The target is a CheW-like domain-containing protein from Gemmatimonadaceae.

Target sequence: MSASVTGSIAPTEFVTFRLAHQWIGIPVLIVQEVLMTHRIAHVPLAQEAIPGLLNLRGQIVTAVDLRSTLRLPPRQADADYMNVVVRYEGELFAFMVDDVGDVVSVDADAIEPAPSTLDERWRTATSGIIRRDRDLLVVMNVPELLKLELIAI

Starting minibinder: FIEEFLDFIKEINNLESLKQLKRIILRYLKYLEKKGEDGSRDYKEFKIALKKVEEKIEEYERRSQ

Structure prediction before any mutation:
Amino acid sequence: MSASVTGSIAPTEFVTFRLAHQWIGIPVLIVQEVLMTHRIAHVPLAQEAIPGLLNLRGQIVTAVDLRSTLRLPPRQADADYMNVVVRYEGELFAFMVDDVGDVVSVDADAIEPAPSTLDERWRTATSGIIRRDRDLLVVMNVPELLKLELIAI
Amino acid sequence: FIEEFLDFIKEINNLESLKQLKRIILRYLKYLEKKGEDGSRDYKEFKIALKKVEEKIEEYERRSQ
């Protein structure tokens, strides 16, 4: 196989968002929309990582608090957050995140393997990293991320 | 939480979403049973919610017959 055109094989565009001090990327193709805070029907469906459900124009969307999923400290009680809505296996999930950044495009060869020093939950959910001038972008494997909190799926 | 959840169920107006909601409720009921919490207030309230969802599913299925 020549090293010719492979841009359509792996994701090269990522929606970015921040959890605490870490920037995260997920493939743009699975993102349905980004919302500011949205009313959550609080339903104790699982541990703290799934606070409840949203009704988004008649569709059921499961809220996922990614700080809890990745064992990060909880957001302050009145802190703003945003929702990154993704589709996985025909269902909708709203990832509660601290902030949403720009969409980034990278060459596929810019994605490096995750460091072996990541703790197990992060390593399970990480498909790679992208080194940026100012920071590190962790590319997440959304199916594996959701499996960490699978009870509602 | 039950009042908020019942209001949420009233807002769901299609059979596919009601069936999805039923599956979600059933998974959580089984989780609570596995943890020995099937006597808890949460369990009882999810049973009430399940009954409401099932009633609404039956109404939609009758209309499509």
């Amino acid at each position: 196989m020549s090293a010719s055109v492979t841009g359509s094989i792996a994701p090269t565009e990522f929606v970015t968002f921040r959890l605490a001090h870490q920037w995260i990327g997920i493939p743009v193709l699975i993102v349905q929309e980004v919302l500011m805070t949205h009313r959550i029907a609080h339903v104790p469906l699982a541990q703290e990582a799934i606070p409840g459900l949203l009704n988004l124009r008649g569709q059921i969307v499961t809220a996922v608090d990614l700080r809890s999923t990745l064992r990060l400290p909880p957001r302050q009680a009145d802190a703003d957050y945003m929702n990154v809505v993704v589709r996985y296996e025909g269902e909708l999930f709203a990832f509660m995140v601290d902030d949403v950044g720009d969409v980034v495009s990278v060459d596929a060869d810019a994605i490096e393997p995750a460091p072996s020093t990541l703790d197990e939950r992060w390593r399970t959910a990480t498909s790679g990293i992208i080194r940026r001038d100012r920071d590190l972008l962790v590319v997440m494997n959304v199916p594996e991320l959701l499996k960490l909190e699978l009870i509602a799926i | 939480f039950i009042e908020e959840f019942l209001d949420f169920i009233k807002e769901i107006n299609n059979l596919e979403s009601l069936k999805q909601l039923k599956r979600i409720i059933l998974r959580y009921l089984k989780y609570l049973e596995k943890k020995g919490e099937d006597g808890s207030r949460d369990y009882k309230e999810f049973k009430i919610a399940l009954k409401k969802v099932e009633e609404k599913i039956e109404e939609y299925e009758r209309r499509s017959q």

None of these binders has been made or tested, so every structure and binding effect is a prediction.

## Mutant 1

Binder Phe8, in helix 1, nestles among target Ala41, Leu53, Leu54, Asn55 and Ile60. The substitution p.Phe8His is expected to lower affinity, so the starting design stays. The mutant cannot be placed reliably on the target, probably because a smaller, more polar ring suits this largely hydrophobic patch poorly.

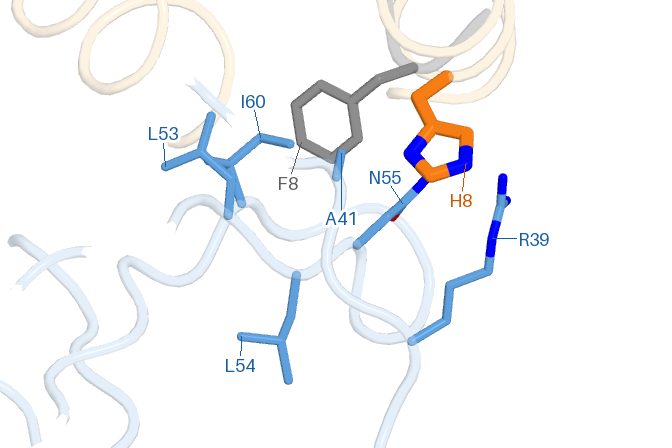
The p.Phe8His site, with the old side chain gray, the new one orange and target residues, including Leu53 and Ile60, blue. Each close-up shows one of several predicted models, with close polar atoms joined by dashes; only those that persist from model to model count as bonds in the text.

## Mutant 2

Binder Ser17 grazes target Gly58 and Ile60, while binder Asp42 just reaches target Pro44. The binder with p.Ser17Gly + p.Asp42Asn is predicted to outbind the start and becomes the best design so far. Gly17 remains a marginal contact, but Asn42 rests against Pro44 and hydrogen-bonds to its backbone. Unlike a carboxylate, an amide can donate to a backbone carbonyl, which may help, although neither substitution is tried alone.

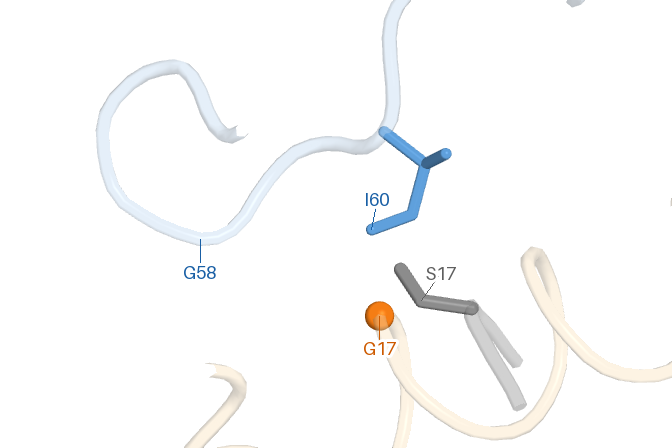
The p.Ser17Gly site beside target Gly58 and Ile60.

## Mutant 3

Binder Phe46, in helix 3, now lies against target Val43 and Leu45. The modeled complex suggests that p.Phe46Ile leaves binding about the same, and it is not kept. Isoleucine touches target Pro44 instead, so one hydrophobic contact seems to replace another.

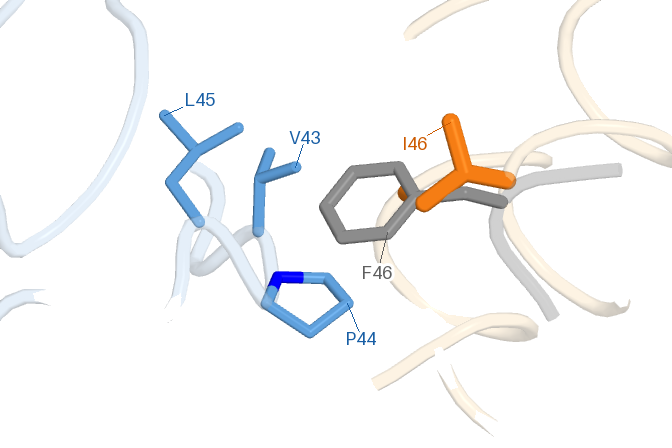
The p.Phe46Ile site with target Val43, Pro44 and Leu45.

## Mutant 4

Let's talk about p.Lys34Arg + p.Ala49Leu, at two binder positions without lasting target contact. The pair is predicted to hurt binding and is dropped. Arg34 only brushes target Ile151, and Leu49 stays off the interface. Binder Ile24 and Asn42 lose their packing against target Ile60 and Pro44, respectively, perhaps because the helices shift.

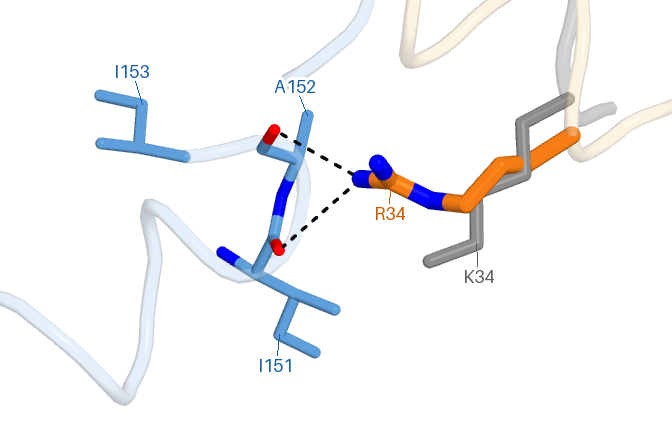
The p.Lys34Arg site near target Ile151, Ala152 and Ile153.

## Mutant 5

Binder Phe5 covers target Val43 and Leu53, and binder Ile12, in a loop, meets target Asn55 and Ile60. The predicted grip of the p.Phe5Pro + p.Ile12Gln variant loosens sharply, so it is discarded. No dependable bound model emerges. Proline could distort helix 1 and glutamine could weaken hydrophobic packing, but their effects cannot be separated.

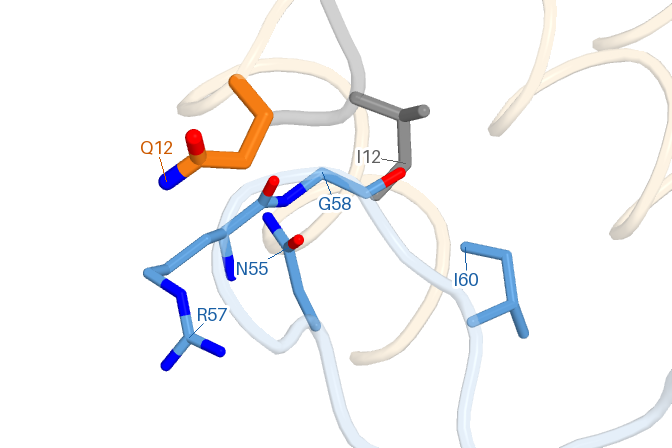
The p.Ile12Gln site, overlaid on the earlier design's pose, with target Asn55, Arg57, Gly58 and Ile60.

## Mutant 6

Binder Asn14 hydrogen-bonds from its loop to the backbone of target Gly58, and binder Leu21, in helix 2, leans on target Ile60. Introducing p.Asn14Lys + p.Leu21His is expected to lower affinity greatly, and neither is kept. The binder's placement becomes uncertain. Losing the hydrogen bond, putting a polar ring against Ile60, or both could be responsible.

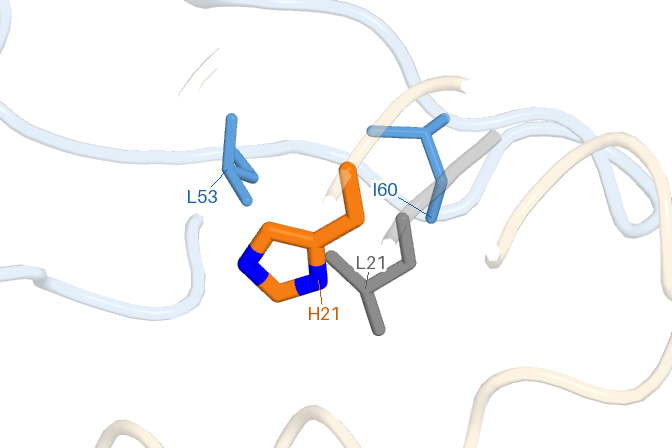
The p.Leu21His site with target Leu53 and Ile60.

## Mutant 7

In binder helix 2, Tyr31 contacts target Ala46, while Lys34 has no steady partner. The binder with p.Tyr31Asp + p.Lys34Arg is predicted to outbind the best design so far, and both substitutions carry forward. Asp31 and binder Arg27 now meet target Ile151, Arg34 stays free, and binder Asn42 loses its hydrogen bond. These contacts do not readily explain the gain.

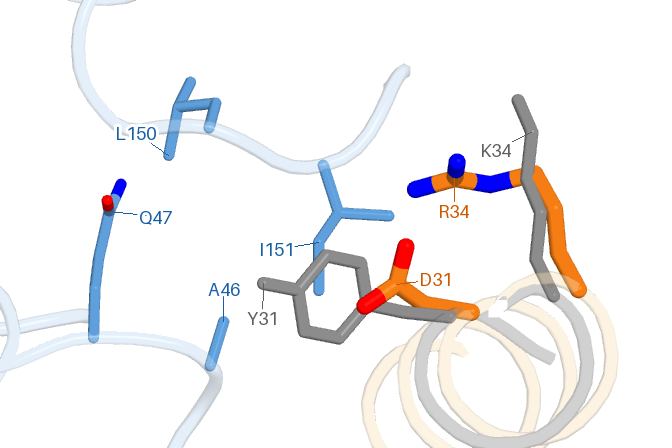
The p.Tyr31Asp + p.Lys34Arg sites with target Ala46, Gln47, Leu150 and Ile151.

## Mutant 8

Binder Gly17, in helix 2, only skims target Gly58 and Ile60. The modeled complex suggests that p.Gly17Val greatly loosens binding, so glycine stays. Valine does press against Ile60, but binder Asn14 and Gln20 lose their hydrogen bonds to the Gly58 and Ile60 backbones. The branched side chain probably holds this part of the binder too far out.

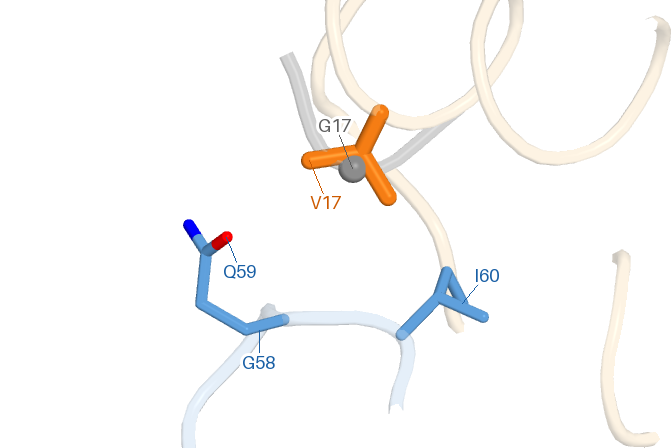
The p.Gly17Val site facing target Gly58, Gln59 and Ile60.

## Mutant 9

Consider p.Arg41Gln + p.Phe46Met in binder helix 3, where Arg41 makes no stable target contact and Phe46 touches target Val43 and Leu45. Predicted binding hardly changes, and the pair is not adopted. Gln41 remains unengaged and Met46 retains Leu45, again suggesting that other hydrophobic side chains can serve here.

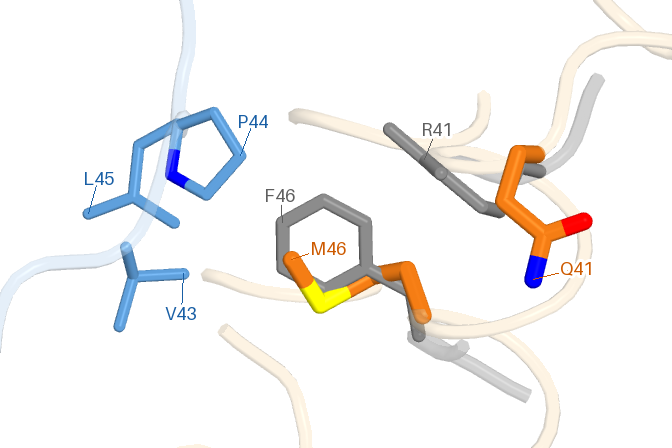
The p.Arg41Gln + p.Phe46Met sites with target Val43, Pro44 and Leu45.

## Mutant 10

Binder Gln20, in helix 2, sits against target Ile60 and hydrogen-bonds to its backbone. The computed grip of the p.Gln20Asp variant neither tightens nor loosens appreciably, so glutamine remains. Aspartate scarcely reaches Ile60, which suggests that the Gln20 contacts are dispensable on their own.

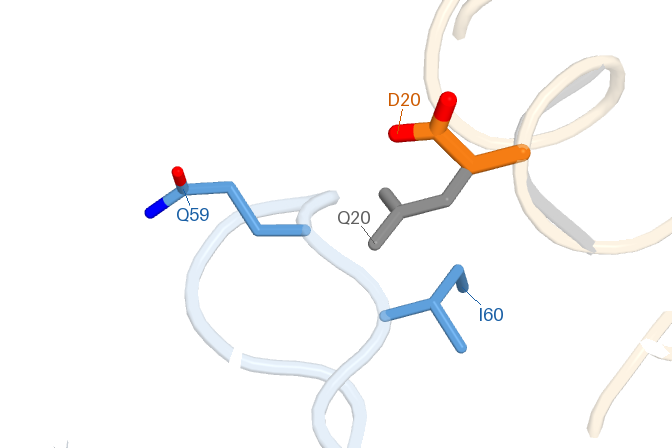
The p.Gln20Asp site beside target Gln59 and Ile60.

## Mutant 11

Neither Leu32 nor Lys35, in binder helix 2, consistently touches the target. Together, p.Leu32Tyr + p.Lys35Arg are expected to raise affinity, and this becomes the best design so far. Tyr32 hydrogen-bonds to the backbone of target Pro44, Arg35 lies against target Ala46, and binder Ile24 gains target Leu53. The longer side chains apparently reach the Pro44 loop, outweighing the contacts lost at target Ile151.

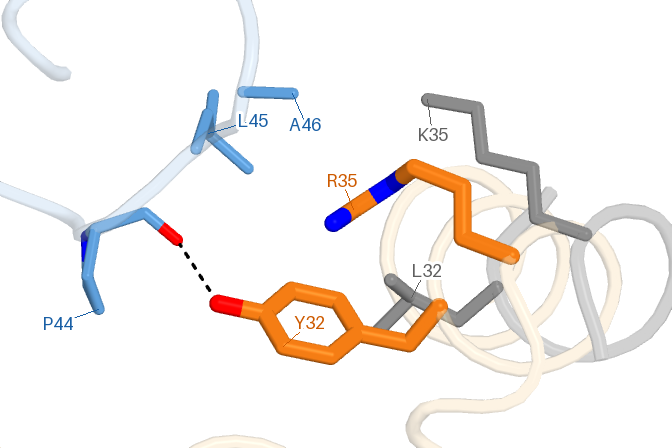
The p.Leu32Tyr + p.Lys35Arg sites with target Pro44, Leu45 and Ala46.

## Mutant 12

Binder Asn14 and Tyr32 hydrogen-bond to the target backbone at Gly58 and Pro44, respectively. The binder with p.Asn14Ser + p.Tyr32Lys is predicted to fall far short of the best design so far and is dropped. Serine preserves the Gly58 bond, whereas lysine loses touch with the target. That points toward Tyr32, though serine may contribute, since nearby binder Ile12 also loses target Asn55.

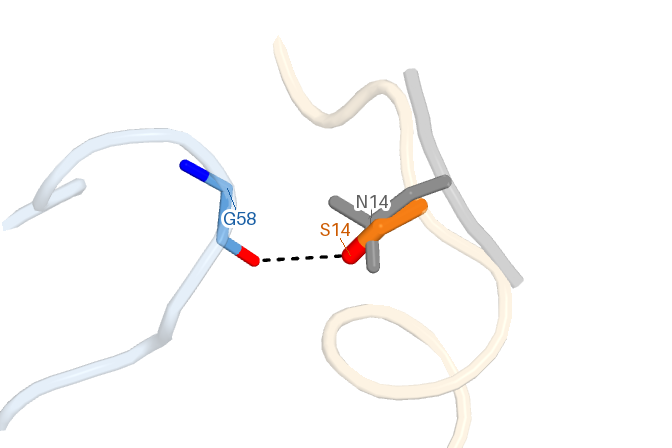
The p.Asn14Ser site next to target Gly58.

## Mutant 13

Binder Ile12 contacts target Asn55 and Ile60, and binder Phe46 now covers target Val43 and Pro44. Modeling suggests that p.Ile12Trp + p.Phe46Ser loosens binding severely, so both are discarded. There is no trustworthy bound arrangement to inspect. Tryptophan may be too bulky, serine too small and polar, or both.

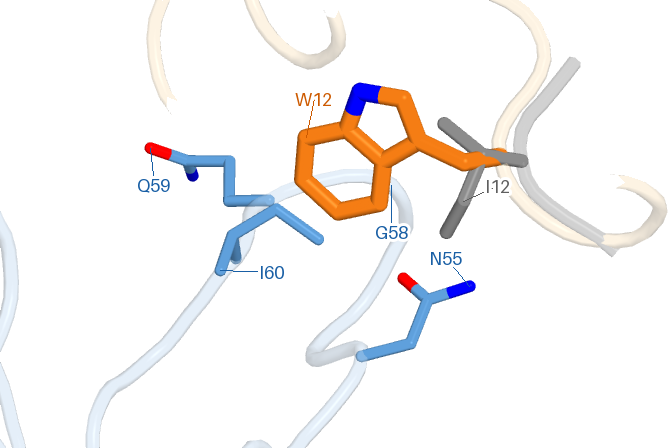
The p.Ile12Trp site with target Asn55, Gly58, Gln59 and Ile60.

## Mutant 14

Now take p.Glu4Gly in binder helix 1, where glutamate touches target Ala41 and hydrogen-bonds to the backbone of target His42. It is predicted to help binding and is kept. Glycine makes no lasting target contact, so the contacts do not explain the gain. Possibly, stripping water from the glutamate costs more than its interactions repay.

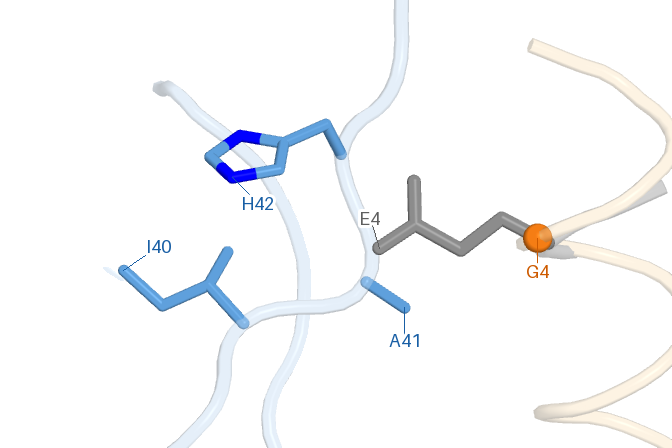
The p.Glu4Gly site with target Ile40, Ala41 and His42.

## Mutant 15

Binder Phe8 still sits among target Ala41, Leu53, Leu54, Asn55 and Ile60. The predicted grip of the p.Phe8Arg variant loosens dramatically, and phenylalanine stays. As with histidine, no reliable complex results, likely because this patch prefers a nonpolar ring to a charged group.

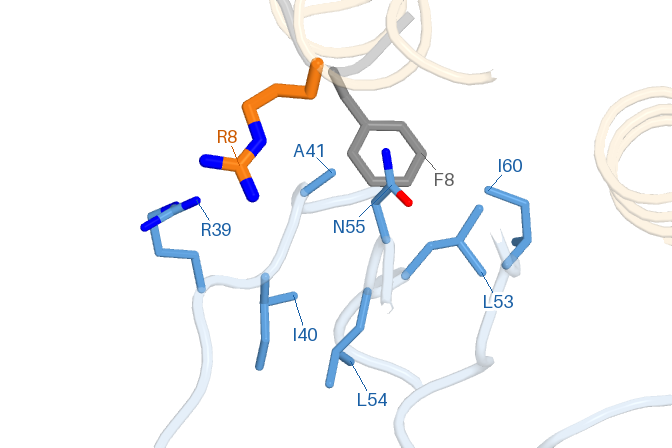
The p.Phe8Arg site with target residues including Arg39, Leu53, Asn55 and Ile60.

## Mutant 16

Binder Arg35 rests on target Ala46, and binder Phe46 on target Val43 and Pro44. The pair p.Arg35His + p.Phe46Met is expected to lower affinity and is not kept. His35 still meets Ala46, but Met46 only grazes Val43. Methionine is tolerated in mutant 9, so the cause may be histidine, or poorer methionine packing in this newer background.

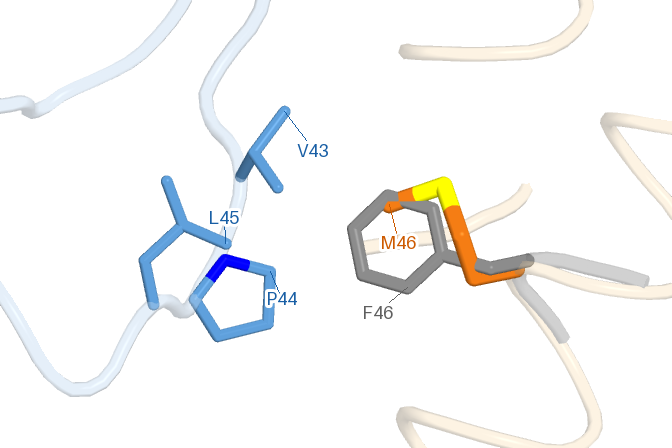
The p.Phe46Met site with target Val43, Pro44 and Leu45.

## What this target wants

The best design overall is mutant 14, predicted to bind far better than the start. It carries p.Glu4Gly + p.Ser17Gly + p.Tyr31Asp + p.Leu32Tyr + p.Lys34Arg + p.Lys35Arg + p.Asp42Asn.

Final sequence: FIEGFLDFIKEINNLEGLKQLKRIILRYLKDYERRGEDGSRNYKEFKIALKKVEEKIEEYERRSQ

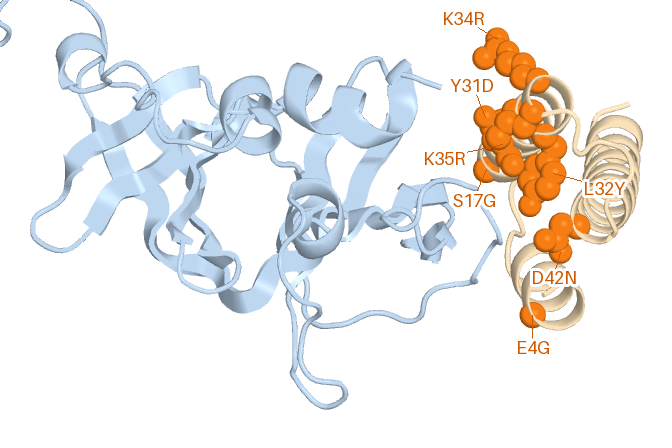
The final complex, with the target pale blue, the binder pale orange and side chains that differ from the start as orange spheres.

The predictions favor a hydrophobic center, with binder Phe5, Phe8, Ile12, Leu21 and Ile24 covering target Val43, Leu53 and Ile60. The evidence is clearest for Phe8, the only one of these substituted alone.

Along the target loop from Val43 to Ala46, they favor packing from binder Tyr28, Arg35, Asn42 and a hydrophobic residue at 46, with Tyr32 hydrogen-bonding to the backbone. Near target Gly58, they favor a tiny binder residue at 17 and a hydrogen bond from 14. Glycine is preferred over glutamate at binder position 4. The final model also has salt bridges from binder Glu11 and Arg27 to target Arg39 and Glu91, respectively, though no mutant probes them.

In the binder, the predictions argue against polar or charged residues at 8 and branched bulk at 17. Paired substitutions suggest, less firmly, avoiding proline at 5, glutamine or tryptophan at 12, histidine at 21, lysine at 32 and serine at 46.